The target is a leucine-rich repeat (LRR) protein from the FCB group of bacteria.

Target sequence, possibly a single domain: MRNKLLILSCFLSISFWAQNTYVPDDNFEQALIDLGYDNVLDDYVLTSNITNVTSLQISNKGIQDLTGIESFTSLQQLFYIIMY

Starting antibody Fv, numbered sequentially along each chain: VH: DVQLQESGPSLVKPSQTLSLTCSVTGDSVTSGYWSWIRKFPGNRLEYMGYVSNSGSTYYNPSLKSRISITRDTSKNQYYLDLNSVTTEDTATYYCANDDTGYWGQGTLVTVSA VL: DIVLTQSPATLSVTPGNSVSLSCRASQSISTILHWYQQKSHESPRLLIKAASTLESGIPSRFSGSGSGTDFTLSINSVETEDFGMYFCQQGFKMPVTFGGGTKLEIK

Predicted structure:
């Protein structure tokens, strides 16, 4: 139990520290959950889930801080509405 | 096509409330994000806040508790109230649709004794 | 707040020549930077979205480039209707902020 949780915790910690993208805006993170890229509101998304995303539709989600968008390194289209 | 038109007084005395109306045609104020932006003498622009499609609001912290943005969906209008104005609030005030980047014509409001 | 610094403050150009306008952000804003034109007694007009996407109806002599902190608006072969004020604006993080503007004027 503790060793399995430690191994899982180490894997999640490695993903958290080395392979997680910080997404502090809860509306942004919820939009990523809704699109299937994340699974829990914890201010993070696995970077491997988003590095190959080419199109992101997040308009009308009440997002106020796009911190984390820089990890969408394959992004070609962004549908986002905070003042053009 | 969306059109926005500001209206309200051009002169307001210090300590009073500045109240402006934005009349929207070509789209509903329940569809999108509707903002107020002001341009000071010297061409400095300041984003004041918005009212969203759901009626939720955002206010620039620089305006603290002085700002209120409301809407009337039956008139297809939204409003700016800025309390306790000073001469530093003298500016051209614009309403804008954040979804399209379209701005109204702007209205100059002078705050003077 | 994210500060956008535009340079130069004034740019004098003879029609037919090309110019570049600079906007620098105080922190990375990815590509979430927009360019507006404002002529005297007119409302601001959106030119470029998301650093490089030309708005519908804007002449192709306008182009934008950059990401992170360093952004450029270019006007190839300036025409007389292009004179006026140019502002950059970031939408990366609230509050929305604008640059101080560049005045493009006839030389």

All structures and effects on binding described here come from a predictive model, not from laboratory measurement.

## Step 1: The first CDR loops

Heavy-chain S35G + light-chain S30N replaces serines that only graze the target's Met83 and Ile69, respectively. Predicted binding is preserved in this mutant, and the starting design remains the current lead. Asn30 settles against Ile69 while Gly35 makes no lasting contact, so the changes may be minor or may cancel.

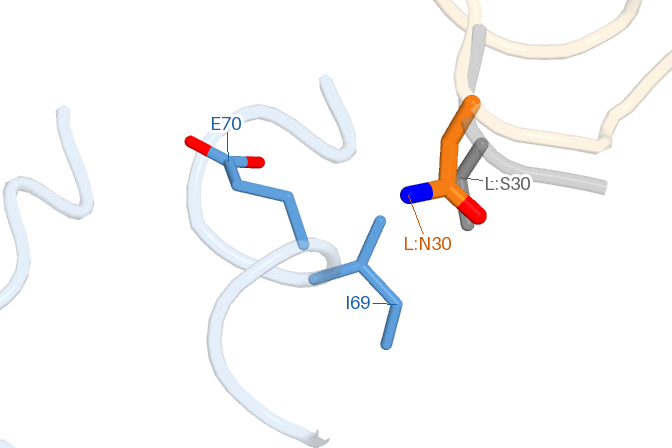
Light-chain S30N beside target Ile69 and Glu70, with the old side chain gray, the new one orange and target residues blue. Dashes in these pictures mark polar contacts in a single prediction; the text goes by what most predictions agree on, which may be fewer bonds.

## Step 2: The third CDR loops

In heavy-chain A96V + G101V + light-chain F92L, Ala96 and Gly101 originally brush the target's Met83 and Tyr84. Phe92 lies against target Leu66, Thr67 and Ile69, with a backbone hydrogen bond to Leu66.

For predicted binding, the combination is detrimental. Val101 reaches target Ile82 and Met83, but Leu92 keeps only the Leu66 contacts, and heavy-chain Tyr47 and Trp103 lose Met83. Either loss could outweigh the gain.

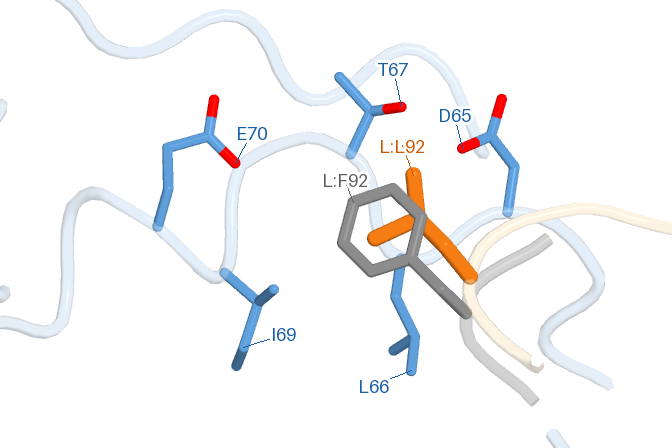
Light-chain F92L with target Asp65, Leu66, Thr67, Ile69 and Glu70.

## Step 3: Around the target's last residues

Heavy-chain S35Q + D98T + light-chain H34Y alters Ser35, which skims the target's Met83, Asp98, which rests on it, and His34, which meets target Tyr84. Carrying these changes, the binder is predicted to be weaker than the current lead. Gln35 and Thr98 both contact Met83, Thr98 adds target Ile81, and Tyr34 retains Tyr84. These contacts do not explain the decline.

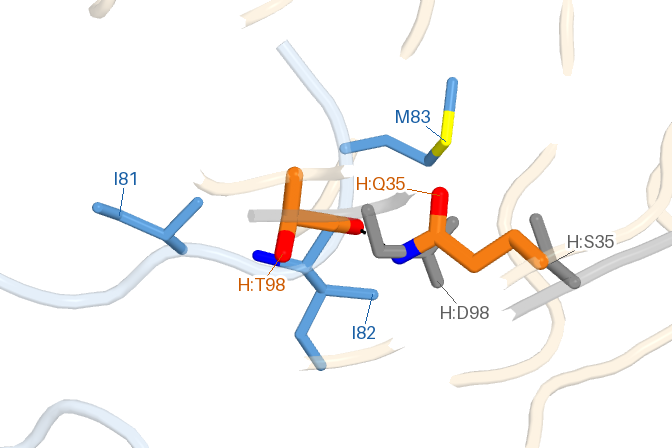
Heavy-chain D98T + S35Q with target Ile81, Ile82 and Met83.

## Step 4: Light-chain positions 34 and 91

Before light-chain H34M + G91L, His34 rests on the target's Tyr84, and Gly91, lacking a side chain, only skirts target Leu66, Tyr80, Ile82 and Met83. The mutant shows enhanced binding in the model and becomes the current lead.

Both new side chains pack against Ile82, and the Leu91 backbone hydrogen-bonds to Tyr80. Heavy-chain Asp98 moves from Met83 to target Ile81, while heavy-chain Ile37 and Tyr47 release Met83. Burying an isoleucine between two nonpolar side chains plausibly explains the gain, although their shares cannot be separated.

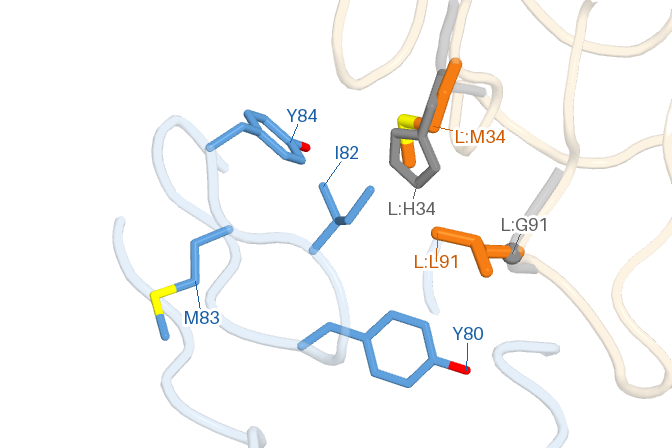
Light-chain G91L + H34M with target Tyr80, Ile82, Met83 and Tyr84.

## Step 5: Two aspartates and a leucine

Heavy-chain D98N + D99N + light-chain L91F replaces Asp98, on the target's Ile81, Asp99, loosely beside target residues 81–83, and Leu91, which holds Tyr80 and Ile82. As far as predicted binding goes, the set is neutral, and the lead stands. Asn98 hydrogen-bonds to the Ile81 backbone, Asn99 meets Met83, and Phe91 covers Ile81 and Ile82 without the Tyr80 bond. Neither negative charge appears essential in this setting.

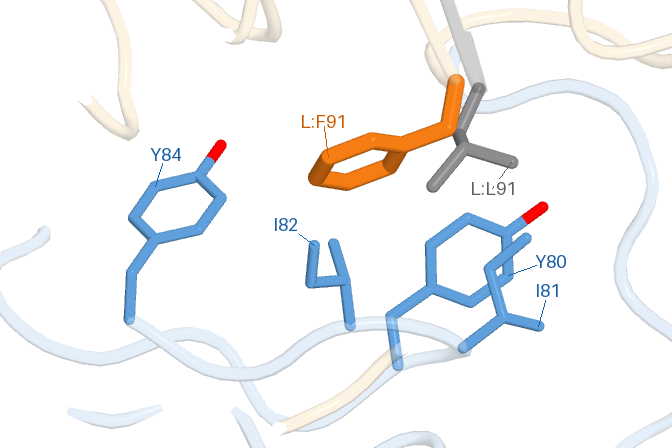
Light-chain L91F with target Tyr80, Ile81, Ile82 and Tyr84.

## Step 6: A tyrosine out, a tyrosine in

Heavy-chain Y58Q + light-chain M34Y removes a ring lying on the target's Gln64 and the methionine on its Ile82. With this pair, the binder is expected to be much weaker than the current lead. The pose shifts, leaving Gln58 scarcely touching Gln64 and Tyr34 only brushing target Tyr80. Tyrosine at light-chain 34 also accompanies the decline in step 3, suggesting a poor fit, though neither step isolates it.

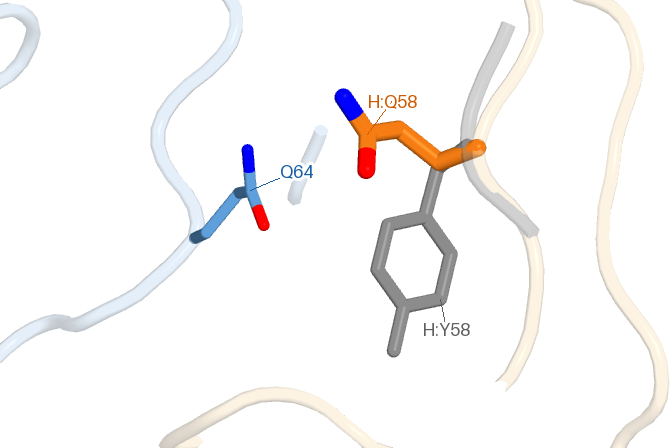
Heavy-chain Y58Q with target Gln64.

## Step 7: Valines in CDR-L3

Light-chain T31K + L91V + F92V affects Thr31, at the fringe of the target's Tyr84, Leu91, on its Tyr80 and Ile82, and Phe92, across its Leu66, Thr67 and Ile69. Modelled binding of the mutant is greatly diminished. Val91 keeps Ile82 but not the Tyr80 bond, Val92 keeps only Leu66, and Lys31 remains peripheral. The salt bridge from light-chain Lys93 to target Asp65 also disappears. Valine is probably too short to cover the same surface.

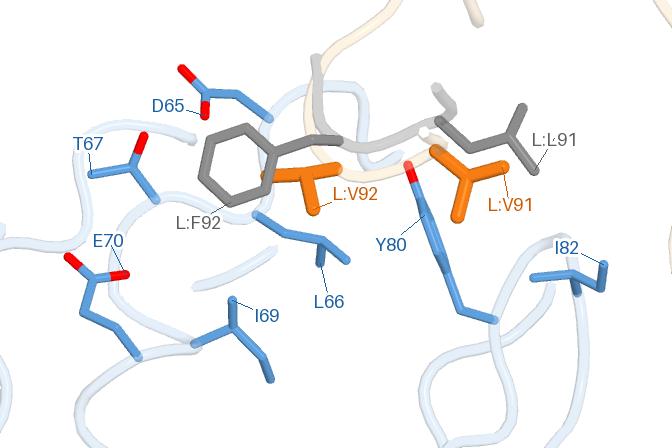
Light-chain F92V + L91V with target residues including Leu66, Ile69, Tyr80 and Ile82.

## Step 8: Aliphatic side chains at 91 and 92

Light-chain L91M + F92L again replaces the partners of the target's Ile82 and of its Leu66, Thr67 and Ile69. For computed binding, the pair is strongly detrimental. Met91 moves to target Met83, and Leu92 misses Thr67 and Ile69, as in step 2. Both remain hydrophobic, which suggests that shape matters as well.

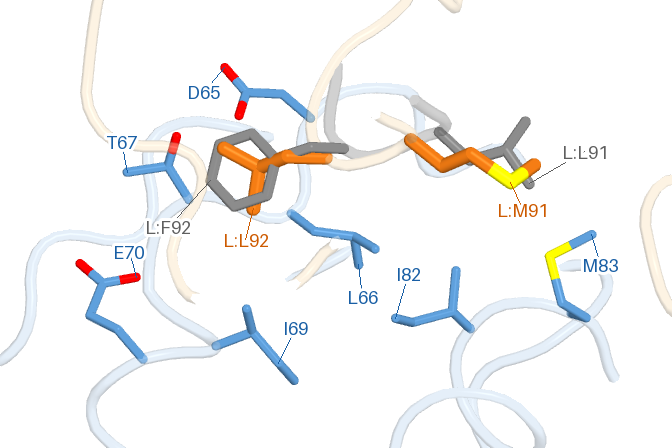
Light-chain F92L + L91M with target residues including Leu66, Ile69, Ile82 and Met83.

## Step 9: The heavy chain near target Asn60

Heavy-chain Y33I + N53S changes two residues that touch the target's Asn60. Tyr33 also contacts target Ile81 and hydrogen-bonds to the Gly62 backbone. The resulting binder is predicted to be weaker than the current lead. Ser53 bonds to Asn60, but the pose shifts, Ile33 lands on target Tyr84, and light-chain Met34 and Leu91 lose Ile82. The tyrosine may help orient the whole interface.

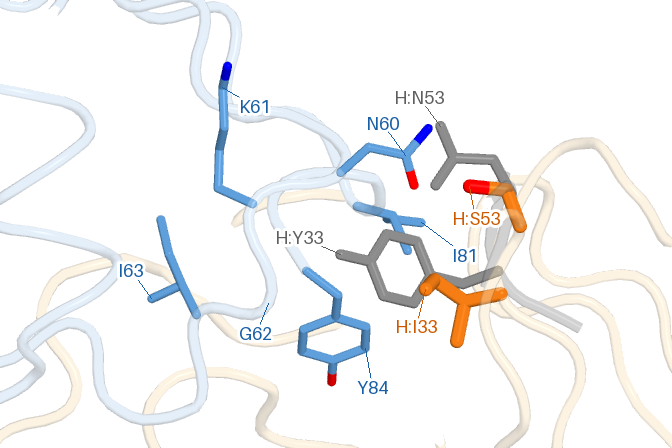
Heavy-chain Y33I + N53S with target residues including Asn60, Gly62, Ile81 and Tyr84.

## Step 10: Heavy-chain 98 with light-chain 92 and 93

Heavy-chain D98Y + light-chain F92T + K93Q replaces Asp98 on the target's Ile81, Phe92 on its Leu66, Thr67 and Ile69, and Lys93, salt-bridged to its Asp65. Predicted binding of this mutant is sharply diminished. The model finds no reliable arrangement, so new contacts cannot be assigned. Losing the ring and its neighbouring charge together is one plausible cause.

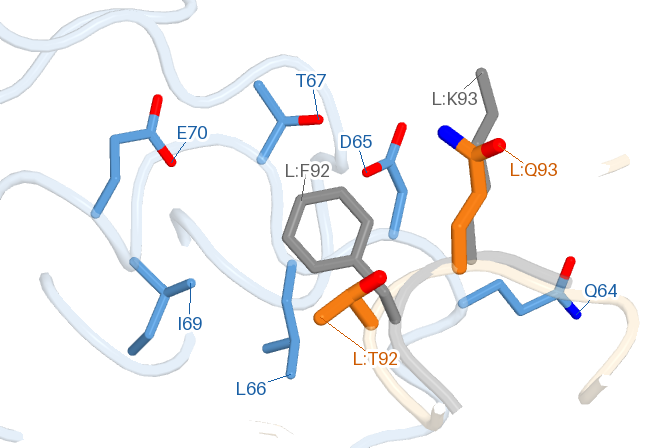
Light-chain F92T + K93Q with target residues including Asp65, Leu66 and Ile69.

## Step 11: Light-chain 92 and 93 alone

Light-chain F92N + K93G removes the same packing around the target's Leu66 and the same bridge to its Asp65, leaving the heavy chain intact. As far as modelled binding goes, this is severely detrimental. Again no trustworthy pose emerges. Changing these two residues thus suffices to unsettle the prediction, suggesting that together they form an anchor.

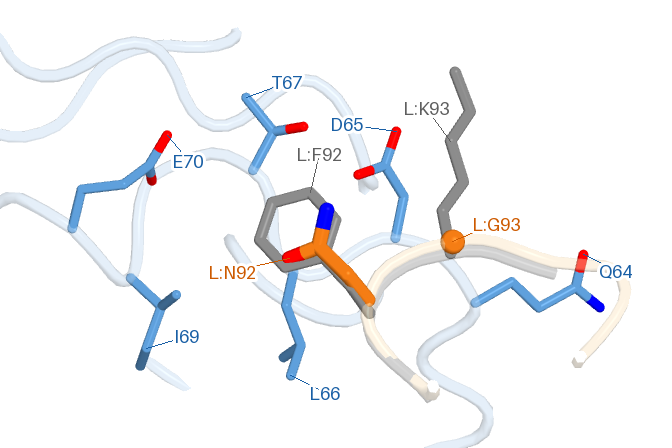
Light-chain F92N + K93G laid onto the earlier design's pose, with target residues including Asp65, Leu66 and Ile69.

## Step 12: Exchanging rings

In heavy-chain G32E + Y33F + light-chain F92H, Gly32 originally grazes the target's Asn60, Tyr33 engages its Asn60, Gly62 and Ile81, and Phe92 spans its Leu66, Thr67 and Ile69. So altered, the binder is expected to be weaker than the current lead.

Glu32 finds no stable partner. Phe33 keeps the packing but has no hydroxyl for the Gly62 bond, while His92 trades Thr67 and Ile69 for a hydrogen bond to target Glu70. A ring alone seems insufficient at one or both positions.

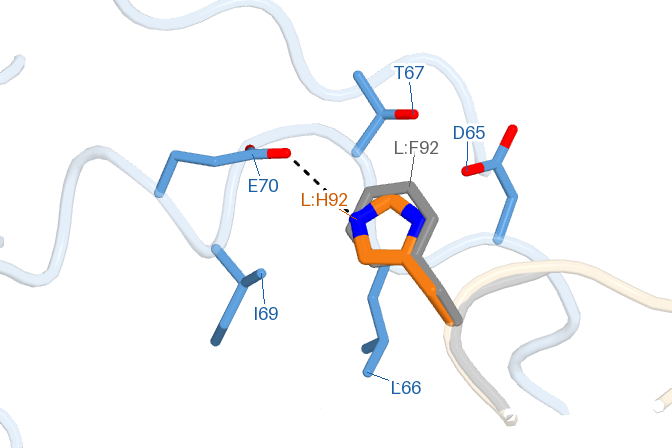
Light-chain F92H with target Asp65, Leu66, Thr67, Ile69 and Glu70.

## Step 13: CDR-H2 and CDR-L1

Heavy-chain Y50K + light-chain I32V replaces Tyr50, in faint contact with the target's Gln64, and Ile32, against its Leu66. The mutant's computed binding is greatly diminished. Val32 retains Leu66 and Lys50 holds nothing steadily, while the pose shifts and contacts with target Ile81 and Ile82 are lost. Tyr50 may support the interface more than its slight contact implies.

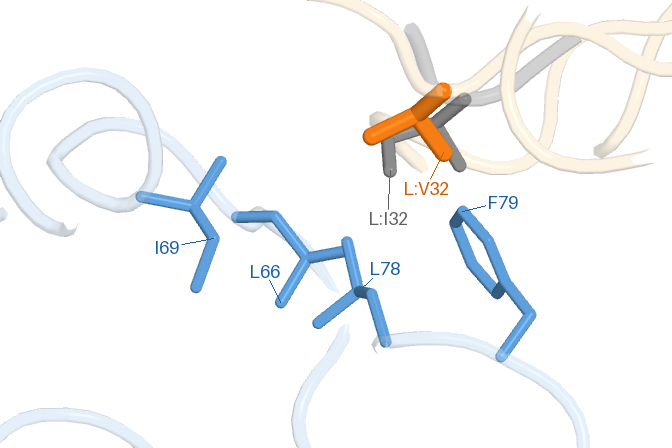
Light-chain I32V with target Leu66, Ile69, Leu78 and Phe79.

## Step 14: Two serines and a valine

Heavy-chain S52R + S56G + light-chain V96P changes three residues with no persistent target contact. For predicted binding the set is beneficial, and it becomes the current lead. Arg52 hydrogen-bonds to the backbone of the target's Asn60 and lies against its Gly62, so its reach may help. Gly56 and Pro96 still make no steady contact, but could contribute through loop shape.

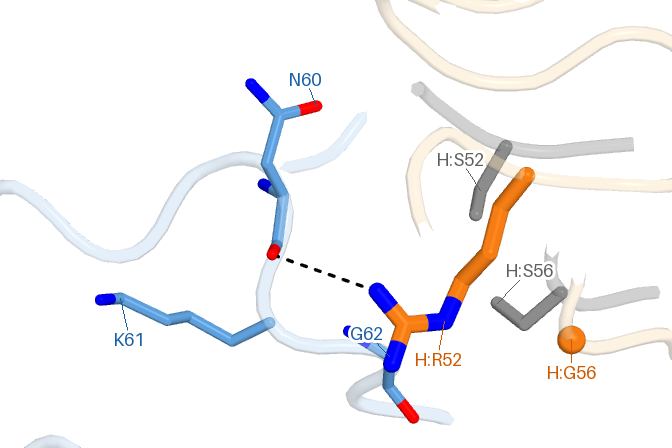
Heavy-chain S52R + S56G with target Asn60, Lys61 and Gly62.

## Step 15: A charge on each chain

Heavy-chain Y33R + light-chain T53E replaces Tyr33, on the target's Asn60, Gly62 and Ile81, and Thr53, just beside its Tyr84. Carrying both, the binder is predicted to be far weaker than the current lead. Arg33 finds no lasting partner and Glu53 only skims target residues 76–78. The pose shifts, pulling light-chain Lys49 and Ala50 off target residues 82–84. As in step 9, losing the ring at 33 may misalign the binder.

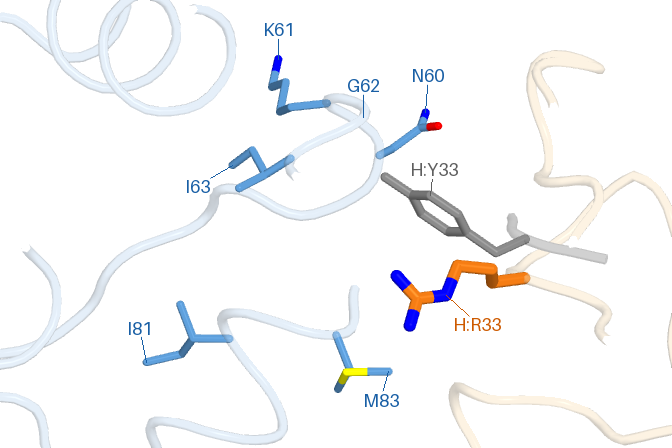
Heavy-chain Y33R with target residues including Asn60, Gly62 and Ile81.

## Step 16: Heavy-chain 34, 52 and 54

Heavy-chain W34Y + R52S + S54E removes Arg52 from the target's Asn60 and Gly62, and replaces two residues without steady target contacts. Modelled binding is enhanced, and this mutant becomes the current lead.

Asn60 is now surrounded by hydrogen bonds from heavy-chain Ser52, Asn53, the Glu54 backbone and Tyr33, which gives up Gly62 for the Asn60 backbone. Glu54 also packs against Asn60, and heavy-chain Tyr50 gains target Ile81. Tyr34 makes no steady contact, and light-chain Leu91 loses its bond to target Tyr80. The polar network probably drives the gain, and it does not require arginine at 52.

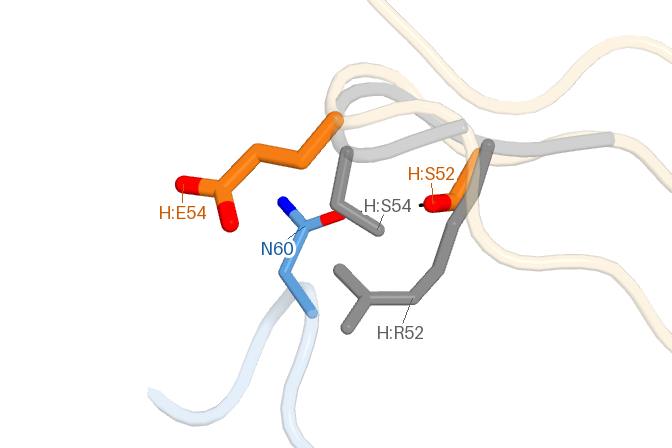
Heavy-chain R52S + S54E with target Asn60, the old binder laid onto the new pose.

## Step 17: The light chain around target Leu66

Light-chain I32L + F92Y + M94N alters Ile32, on the target's Leu66 and Tyr84, Phe92, on its Leu66, Thr67 and Ile69, and Met94, which packs and pairs backbones with its Gln64. As far as predicted binding goes, the trio is strongly detrimental.

Tyr92 keeps the phenylalanine's contacts and adds a hydrogen bond to target Glu70, and Asn94 keeps Gln64. However, Leu32 loses Tyr84, heavy-chain Asn53 and Glu54 lose their bonds to target Asn60, and heavy-chain Tyr50 leaves target Ile81. A local gain may therefore come at a cost across the interface.

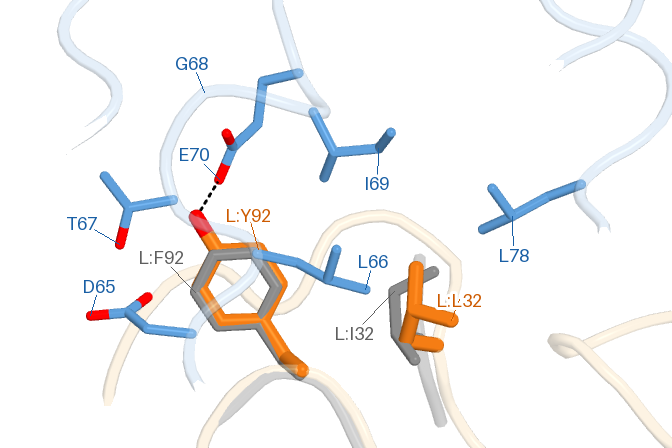
Light-chain F92Y + I32L with target residues including Leu66, Ile69 and Glu70.

## Step 18: CDR-H2 with light-chain 30

Heavy-chain N53D + E54S + light-chain S30G replaces two hydrogen-bond partners of the target's Asn60 and a serine grazing its Ile69 and Glu70. With these changes, the binder is expected to be much weaker than the current lead. Asp53 and Ser54 both still bond to Asn60, and Gly30 brushes Glu70. Losing Glu54's packing or moving the negative charge may matter, but the contacts hardly explain so large a fall.

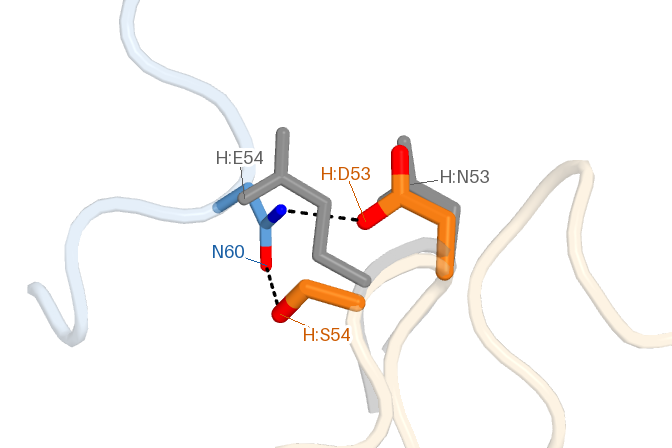
Heavy-chain E54S + N53D with target Asn60.

## The resulting design

The best design is that of step 16, carrying heavy-chain W34Y + S54E + S56G and light-chain H34M + G91L + V96P. Its interface is confidently modelled, and its predicted binding is far better than that of the starting design.

Final sequence: VH: DVQLQESGPSLVKPSQTLSLTCSVTGDSVTSGYYSWIRKFPGNRLEYMGYVSNEGGTYYNPSLKSRISITRDTSKNQYYLDLNSVTTEDTATYYCANDDTGYWGQGTLVTVSA VL: DIVLTQSPATLSVTPGNSVSLSCRASQSISTILMWYQQKSHESPRLLIKAASTLESGIPSRFSGSGSGTDFTLSINSVETEDFGMYFCQQLFKMPPTFGGGTKLEIK

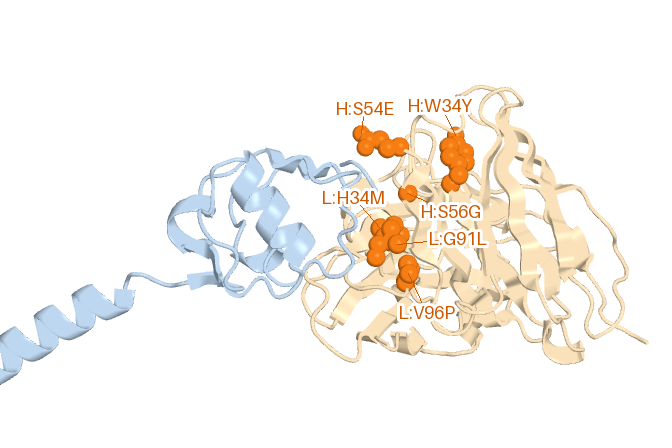
The whole final complex, with the target pale blue, the binder pale orange and side chains that differ from the start as orange spheres.

The predictions favor a binder that holds three regions of the target together. Along target residues 64–69, they favor light-chain Phe92 spread over Leu66, Thr67 and Ile69, a positive Lys93 opposite Asp65, and backbone pairing from light-chain 92 and 94. Light-chain Ile32 and heavy-chain Tyr58 flank this stretch.

At the target's hydrophobic residues 81–84, they favor nonpolar light-chain side chains: methionine at 34 and leucine, or possibly phenylalanine, at 91. Heavy-chain Tyr33 and Tyr50 cover target Ile81, while heavy-chain Asp99 and light-chain Lys49 bond to the target's Met83 backbone. Around target Asn60, they favor hydrogen bonds from heavy-chain Tyr33, Ser52, Asn53 and Glu54.

The changes to avoid are replacements of light-chain Phe92 or heavy-chain Tyr33, even by similar rings, along with loss of light-chain Lys93 and tyrosine at light-chain 34. Every variant carrying one of these is predicted to bind less well, although none tests the change alone.